The starting design is a 116-residue nanobody that sits against a mostly helical face of its target, a DUF2007 domain-containing protein from the Chryseobacterium group. All structures and binding effects described here come from computation, not from measurement.

Target sequence: MELITLRIFNTEIEAEMLKIFLETNGVEAFVFGNILANTYNLFNTTSGGVQLKVSENDFEKANELMTEFYNKDNQ

Starting nanobody: QLQLVESGGGLVQAGGSLRLSCTASGSTDIMGWFRQGPGKEREFVAYIWWDDGSTYYADSVKGRFTISRDNAKNTLYLQMNSLKSEDTAVYYCAAVALSDRRRFVWGKGTRVTVSS

Backbone model:
Amino acid sequence: MELITLRIFNTEIEAEMLKIFLETNGVEAFVFGNILANTYNLFNTTSGGVQLKVSENDFEKANELMTEFYNKDNQ
Amino acid sequence: QLQLVESGGGLVQAGGSLRLSCTASGSTDIMGWFRQGPGKEREFVAYIWWDDGSTYYADSVKGRFTISRDNAKNTLYLQMNSLKSEDTAVYYCAAVALSDRRRFVWGKGTRVTVSS
């Protein structure tokens, strides 16, 4: 199972909030990196921040849910 | 089931202040505010850990907005000072429950309009 990055965040809690929203709607998600890891892991820049990842099999549904999370006014 | 009821939105002049409230119908572990301005994505504003009161703010509101809680009333507040036209948005209360079943819940939103 390959994990694909859905979205990158500045803070762990923002990532956790979307993760829990996805889980509430039946999509499992995984948080990688955090504020402390980014601060202390200056030589590992591949993460680019706090990453939220989903399986490739869930990616389309996760994108739909993420759009709902960030765009309530979008019909 | 956990429900959130926001209040306090309205029309305010730039430089003014407004206080938003959000009452939860049950226990929460994190509460916070998001907002969605015209033509924009809903963006994070602030959150507070219900147990210890630890807070975090988006850079765009630091120093102007204060998130707080009243445990006895199960109510979250957002004190918004030095309001700018860029703060015009629908403000959404959000809550996270972490106990038996992890859940995220949105409020219905309250509209804030900042006029120049």
């Amino acid at each position: 199972m390959e994990l694909i990055t859905l979205r990158i965040f500045n803070t762990e809690i923002e990532a956790e909030m979307l993760k829990i929203f996805l889980e509430t709607n039946g999509v499992e998600a995984f948080v990688f990196g955090n504020i402390l890891a980014n601060t202390y892991n200056l030589f590992n820049t591949t993460s680019g921040g706090v990453q939220l990842k989903v399986s490739e099999n869930d990616f389309e549904k996760a994108n739909e849910l993420m759009t709902e999370f960030y765009n309530k006014d979008n019909q | 089931q956990l429900q959130l009821v926001e209040s306090g939105g309205g029309l305010v002049q730039a430089g003014g202040s407004l206080r938003l409230s959000c009452t939860a119908s049950g226990s929460t572990d994190i509460m916070g505010w998001f907002r969605q301005g015209p033509g924009k994505e809903r963006e994070f504003v602030a959150y507070i850990w219900w147990d210890d009161g630890s807070t975090y703010y988006a850079d765009s509101v630091k120093g102007r907005f204060t998130i707080s809680r009243d445990n006895a009333k199960n109510t979250l507040y957002l004190q918004m000072n030095s309001l700018k036209s860029e703060d015009t948005a629908v403000y959404y209360c959000a809550a996270v429950a972490l106990s038996d079943r992890r859940r995220f819940v949105w409020g219905k939103g309250t509209r804030v309009t900042v006029s120049s």

Numbering runs sequentially along each chain, not by an antibody scheme. The binder's Phe34, Tyr47, Val96, Phe104 and Trp106 cover a hydrophobic patch formed by the target's Ile13, Met17, Ile20, Phe21 and Phe69. Around it, binder Arg102 and Glu41 form salt bridges with target Glu16 and Arg7, respectively, while binder Arg42 hydrogen bonds to the target's backbone from Glu68 to Tyr70.

## Positions 30 and 49

What do I30G and W49R do, given that Ile30 only grazes the target's Ile13 and Met17 and Trp49 makes no lasting contact? The modelled interaction gets much stronger, and this variant becomes the working design.

Arg49 pairs with target Glu16, while Gly30 stays clear of the target. The binder's Phe44 and Tyr56 gain contact with target Ile13, and its Arg103 with Thr24, though Glu41 loses its salt bridge. Removing bulk may let the surfaces settle together, but neither change can be credited alone.

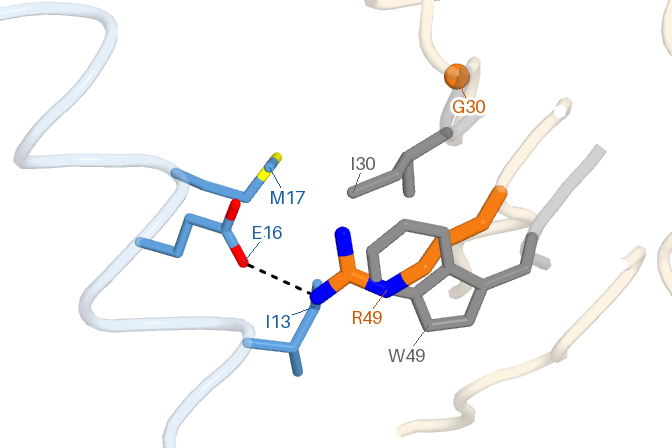
W49R and I30G with target Ile13, Glu16 and Met17, showing old side chains in gray, new ones in orange and target residues in blue. Each close-up shows one of several predicted models, with close polar atoms joined by dashes; some don't hold up in repeat predictions, and the text doesn't count them.

## Two hydrophobic swaps

Val96 rests on target Ile20. Phe104 lies against the target's Met17, Ile20, Phe21 and Phe69, and its backbone hydrogen bonds to Thr24. How do V96I and F104L fare? The variant ranks about the same, so the working design stays.

Ile96 still meets Ile20, while Leu104 keeps only Met17 and Phe69. Similar hydrophobic side chains seem tolerable here, at least as a pair.

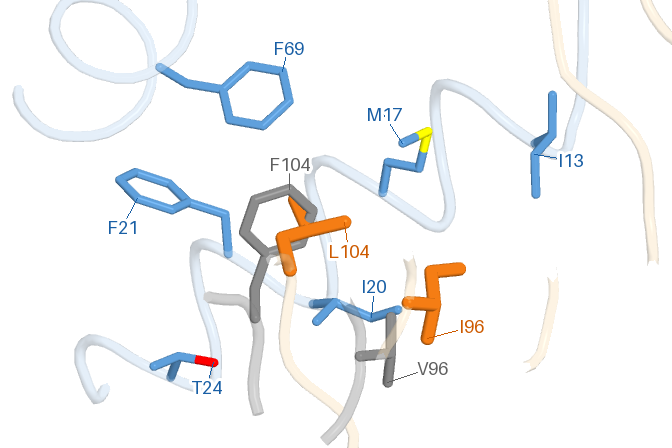
F104L and V96I beside target Met17, Ile20, Phe21 and Phe69.

## Four smaller side chains

What if Y47L, V96A, R102S and F104N arrive together? Tyr47 covers target Ile13 and Met17, the other three all touch Ile20, and Arg102 also pairs with Glu16. The combination is computed to be very unfavorable and is dropped.

No reliable binding pose emerges. The likely cause is losing so much hydrophobic surface along with a salt bridge.

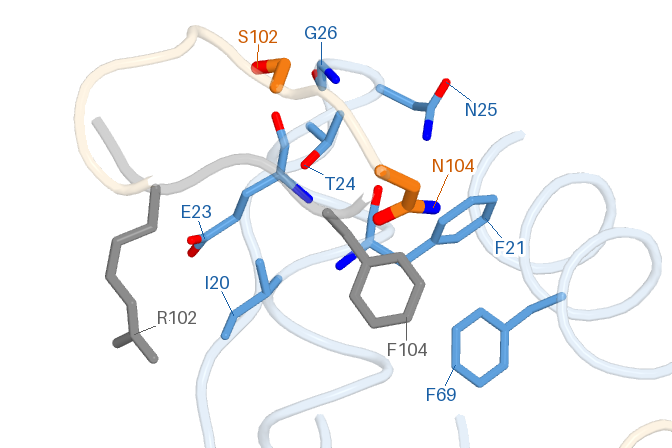
F104N and R102S, overlaid on the working design's pose, near target Ile20, Phe21, Thr24 and Phe69.

## Positions 56 and 102

Tyr56 leans on target Ile13, and Arg102 spans Glu16 and Ile20. Where do Y56I and R102H leave the design? It comes out behind in the prediction, and neither change is kept.

Ile56 still touches Ile13, but His102 lies against target Glu23 instead of its predecessor's partners. Histidine is shorter and mostly neutral, so the missing Glu16 salt bridge is a plausible cost, even though binder Glu41 regains its own.

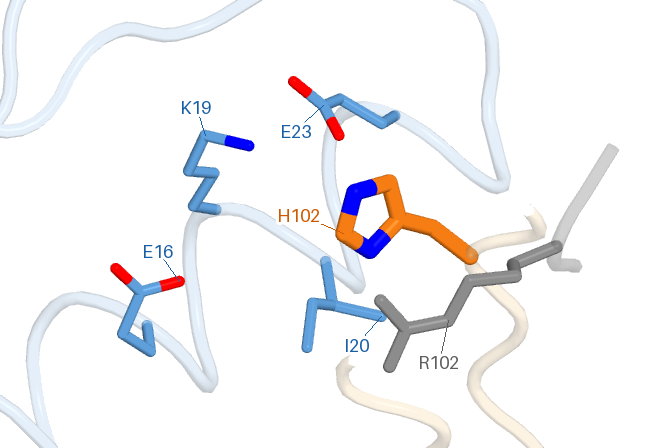
R102H among target Glu16, Lys19, Ile20 and Glu23.

## Rearranging positive charge

What comes of Y47K, R102K, R103S and F104L? Tyr47 and Phe104 cover the hydrophobic patch, while Arg102 and Arg103 reach target Glu16 and Thr24. This variant ranks far worse and is set aside.

Its placement on the target is uncertain. Leu104 is tolerated alongside Ile96, so suspicion falls more on the other changes, especially a charged lysine facing target Ile13 and Met17.

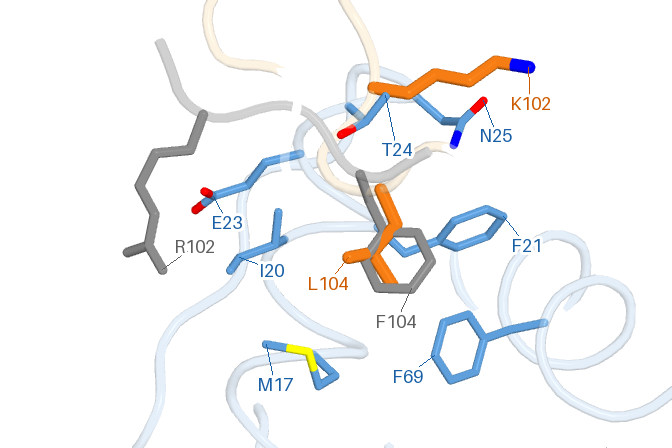
F104L and R102K, placed on the working design's pose, with target Met17, Ile20, Glu23 and Phe69.

## Tyrosines for arginines

Arg49 pairs with target Glu16 and Arg103 touches Thr24, whereas Thr28 and Ser99 have no steady partner. What happens with T28V, R49Y, S99G and R103Y? The variant comes out ahead in the prediction, and all four changes join the working design.

Tyr49 trades the salt bridge for contact with target Ile13, Tyr103 stays on Thr24, and binder Val96 now also reaches Met17. Val28 and Gly99 remain off the interface. The rings may extend the packing around the hydrophobic patch, although effects on loop shape could contribute too.

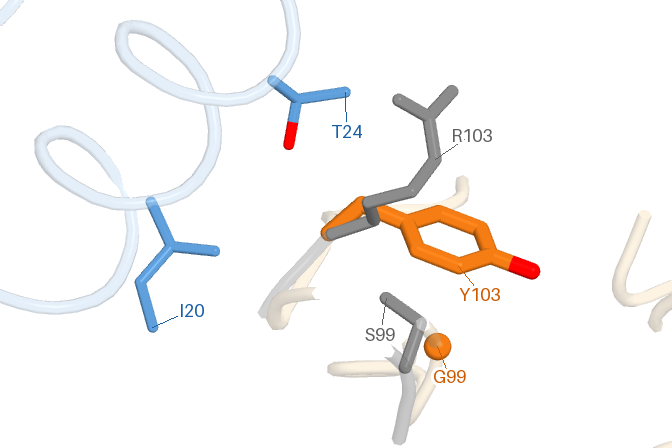
R103Y and S99G with target Ile20 and Thr24.

## Positions 102 and 103

How does the design respond to R102Y and Y103N, when Arg102 holds target Glu16 and Ile20 and Tyr103 covers Thr24? The modelled interaction gets much weaker, so the working design stands.

Tyr102 meets target Glu23, Asn103 hardly reaches Thr24, and binder Val96 loses Met17. As with histidine, giving up arginine's charge pair and packing at 102 probably hurts.

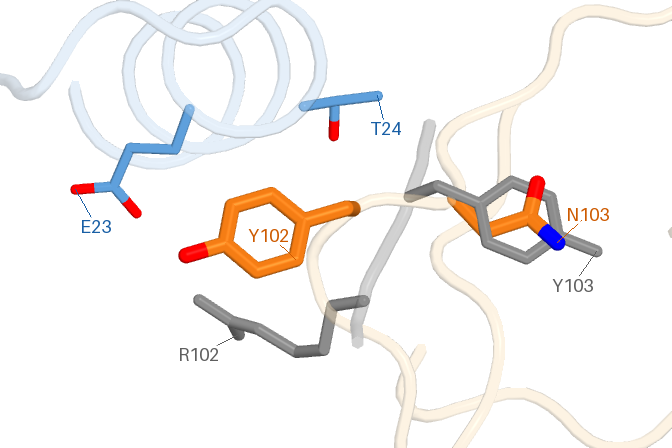
R102Y and Y103N near target Glu23 and Thr24, with the earlier binder overlaid on the new pose.

## Positions 96 and 101

Val96 sits against target Met17 and Ile20, while Arg101 only brushes Glu23. What is the effect of V96T and R101W? The pair is computed to be strongly unfavorable and is discarded.

Thr96 keeps only Ile20, Trp101 finds no steady partner, and binder Tyr103 slips off Thr24. Threonine puts a hydroxyl where valine has a methyl, which may suit this greasy spot poorly, though the tryptophan could share the blame.

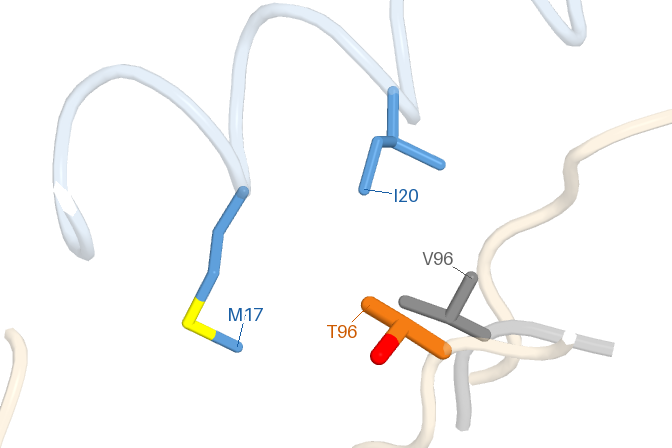
V96T next to target Met17 and Ile20.

## Revisiting earlier residues

What do V28T, G30I, Y49R and Y103R bring? Val28 and Gly30 have no regular target contact, while Tyr49 and Tyr103 rest on Ile13 and Thr24. The variant falls far behind in the prediction and is not kept.

Arg49 regains target Glu16 and Arg103 holds Thr24. Ile30 now presses on Met17, and binder Phe44 leaves Ile13. Since both arginines belong to the previous working design, the size of the drop suggests that bulk at 30 disturbs the fit.

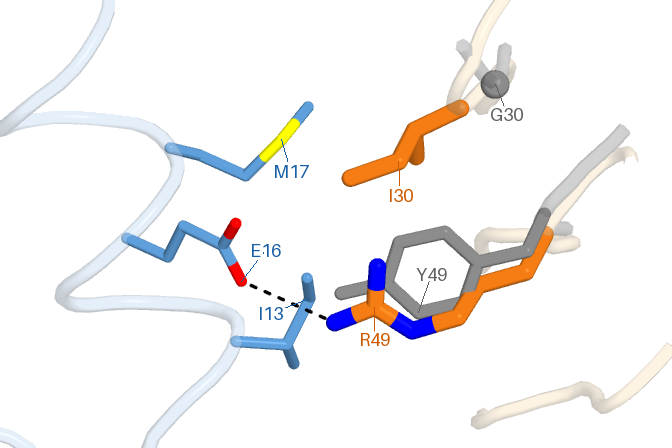
Y49R and G30I beside target Ile13, Glu16 and Met17.

## Positions 101 and 103

Arg101 skims target Glu23, and Tyr103 lies on Thr24. Do R101H and Y103R shift the balance? The prediction is essentially level, and the working design carries on unchanged.

His101 makes no lasting contact, and Arg103 takes over on Thr24, although binder Val96 loses Met17. Arginine's long side chain can apparently do much the same job as the ring.

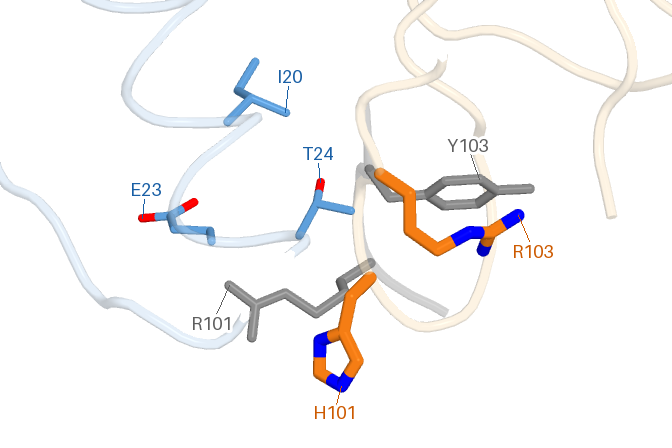
Y103R and R101H with target Ile20, Glu23 and Thr24.

## Leucine and glycine

With Tyr49 on target Ile13 and Phe104 in the middle of the hydrophobic patch, what follows from Y49L and F104G? The variant ranks much worse and is left behind.

The prediction settles on no dependable pose. Glycine removes the whole side chain at 104 and loosens the backbone, which seems the likelier source of trouble.

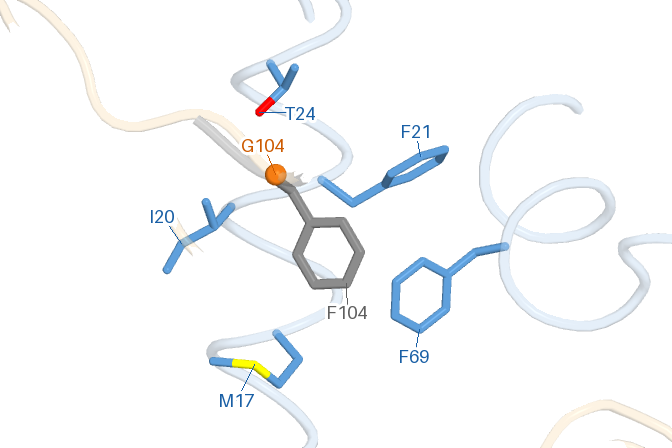
F104G, superimposed on the working design's pose, with target Met17, Ile20, Phe21 and Phe69.

## Aspartate and tryptophan

Tyr103 touches target Thr24, and Phe104 fits among Met17, Ile20, Phe21 and Phe69. How do Y103D and F104W compare? They are computed to be highly unfavorable, and neither is adopted.

Both new residues keep the old contacts, but binder Arg102 loses its salt bridge to Glu16 and Val96 loses Met17. The larger ring may displace its neighbors, or the new negative charge may distract Arg102.

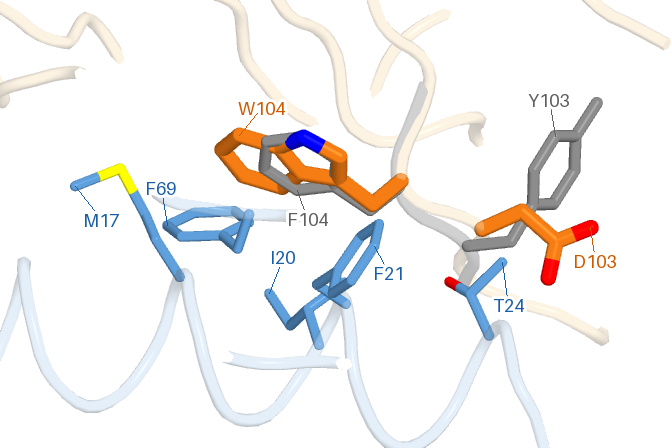
F104W and Y103D against target Met17, Ile20, Phe21, Thr24 and Phe69.

## Polar residues at 47 and 96

What about Y47E and V96Q, where Tyr47 and Val96 between them cover target Ile13, Met17 and Ile20? The modelled interaction weakens sharply, and the changes are dropped.

There is no trustworthy pose to inspect. Burying a charge and an amide against nonpolar side chains would strip away their water with little in return, which probably explains the result.

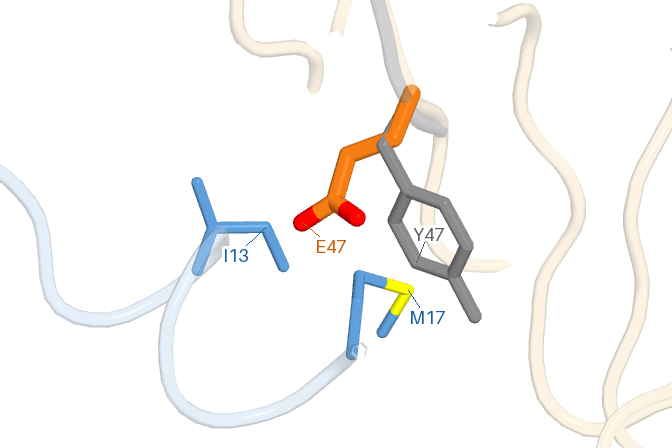
Y47E, set onto the working design's pose, near target Ile13 and Met17.

## Positions 30, 49, 51 and 97

Of Gly30, Tyr49, Asp51 and Ala97, only the tyrosine steadily touches the target, at Ile13. Where does a variant with G30D, Y49R, D51S and A97G land? It ranks worse, leaving the working design in place.

Arg49 just grazes Ile13 and forms no salt bridge this time, the other three stay out of contact, and binder Val96 loses Met17. Thinner hydrophobic packing may account for the difference.

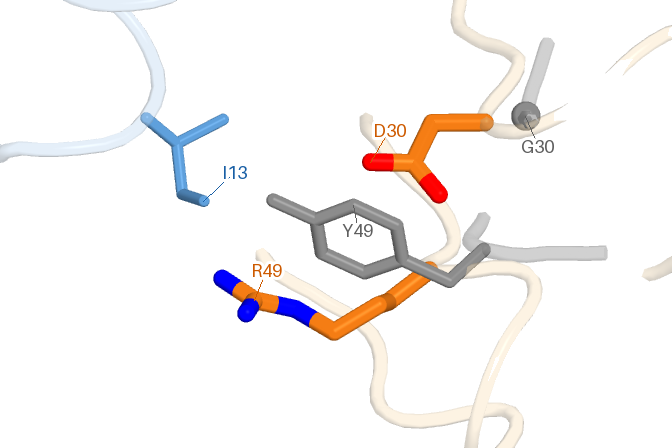
Y49R and G30D with target Ile13.

## Three rings and an arginine

What results from Y49F, R101K, Y103H and F104V? Tyr49, Tyr103 and Phe104 cover target Ile13, Thr24 and the patch around Phe21, while Arg101 scarcely meets Glu23. The set comes out behind in the prediction and is not carried forward.

Phe49 keeps Ile13, and Lys101 has no steady partner. His103 only brushes Ile20 and Thr24, and Val104 loses both Phe21 and the backbone hydrogen bond. The smaller residues at 103 and 104 probably fill the site less well.

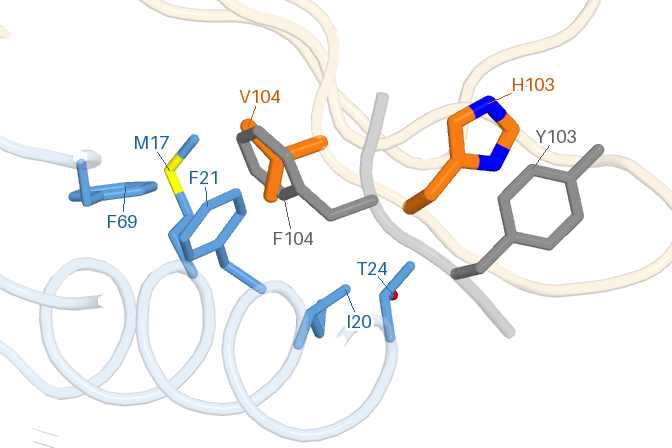
F104V and Y103H among target Met17, Ile20, Phe21, Thr24 and Phe69.

## Moving hydroxyl groups

Tyr47 and Tyr49 share target Ile13, Arg101 lies at the fringe by Glu23, and Phe104 is lodged in the hydrophobic patch. What do Y47F, Y49R, R101L and F104Y do together? The variant ranks far worse, so the working design holds.

With no convincing pose, contacts cannot explain the result. One possibility is that the hydroxyl of Tyr104 is unwelcome in such nonpolar surroundings.

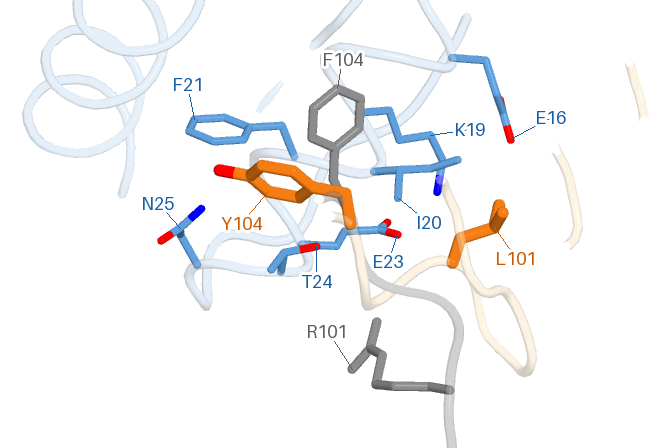
F104Y and R101L, overlaid on the working design's pose, near target Ile20, Phe21, Glu23 and Thr24.

## Positions 47, 49, 102 and 104

How do Y47F, Y49F, R102Q and F104L play out? Both tyrosines touch target Ile13, Arg102 pairs with Glu16, and Phe104 reaches from Met17 to Phe69. The modelled interaction gets far weaker, and the changes are rejected.

Both phenylalanines preserve the tyrosines' contacts. Gln102 keeps Ile20 but not the salt bridge, Leu104 misses Phe69, and binder Arg42 leaves Lys72. The lost charge at 102 is a likely contributor, in line with the histidine and tyrosine variants.

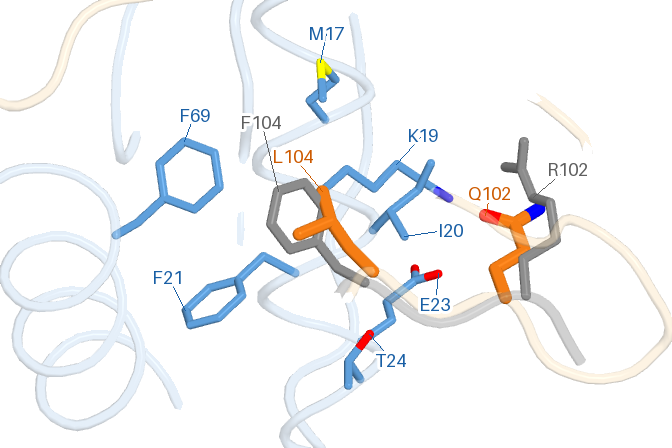
F104L and R102Q with target Met17, Ile20, Phe21, Thr24 and Phe69.

## What the predictions favor

The best design overall carries T28V, I30G, W49Y, S99G and R103Y. It ranks far better than the start, and its interface is predicted with confidence.

Final nanobody: QLQLVESGGGLVQAGGSLRLSCTASGSVDGMGWFRQGPGKEREFVAYIYWDDGSTYYADSVKGRFTISRDNAKNTLYLQMNSLKSEDTAVYYCAAVALGDRRYFVWGKGTRVTVSS

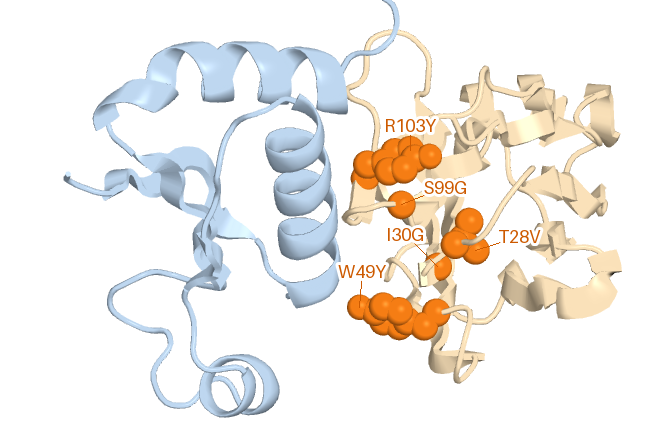
The whole final complex, with the target in pale blue, the binder in pale orange and side chains that differ from the start as orange spheres.

The predictions favor a binder that covers the target's hydrophobic patch with well-fitting nonpolar side chains. Phe104 and Val96 sit at the center, on target Met17 and Ile20, with Phe34 and Trp106 helping to cover Phe69. The binder's rings at 44, 47, 49 and 56 gather around target Ile13.

At the rim, they favor Arg102, which both pairs with target Glu16 and lies along Ile20, and a long or aromatic residue at 103 over Thr24. Binder Arg42 keeps hydrogen bonds to the target's backbone at Phe69 and Tyr70, though no variant tests it. Glycine appears to suit position 30, perhaps by leaving room.

The changes to avoid are charged residues at 47, polar ones at 96, bulk at 30, loss of arginine at 102, and small, polar or oversized residues at 104. Every variant combines several changes, so each of these preferences is an inference from the overall pattern.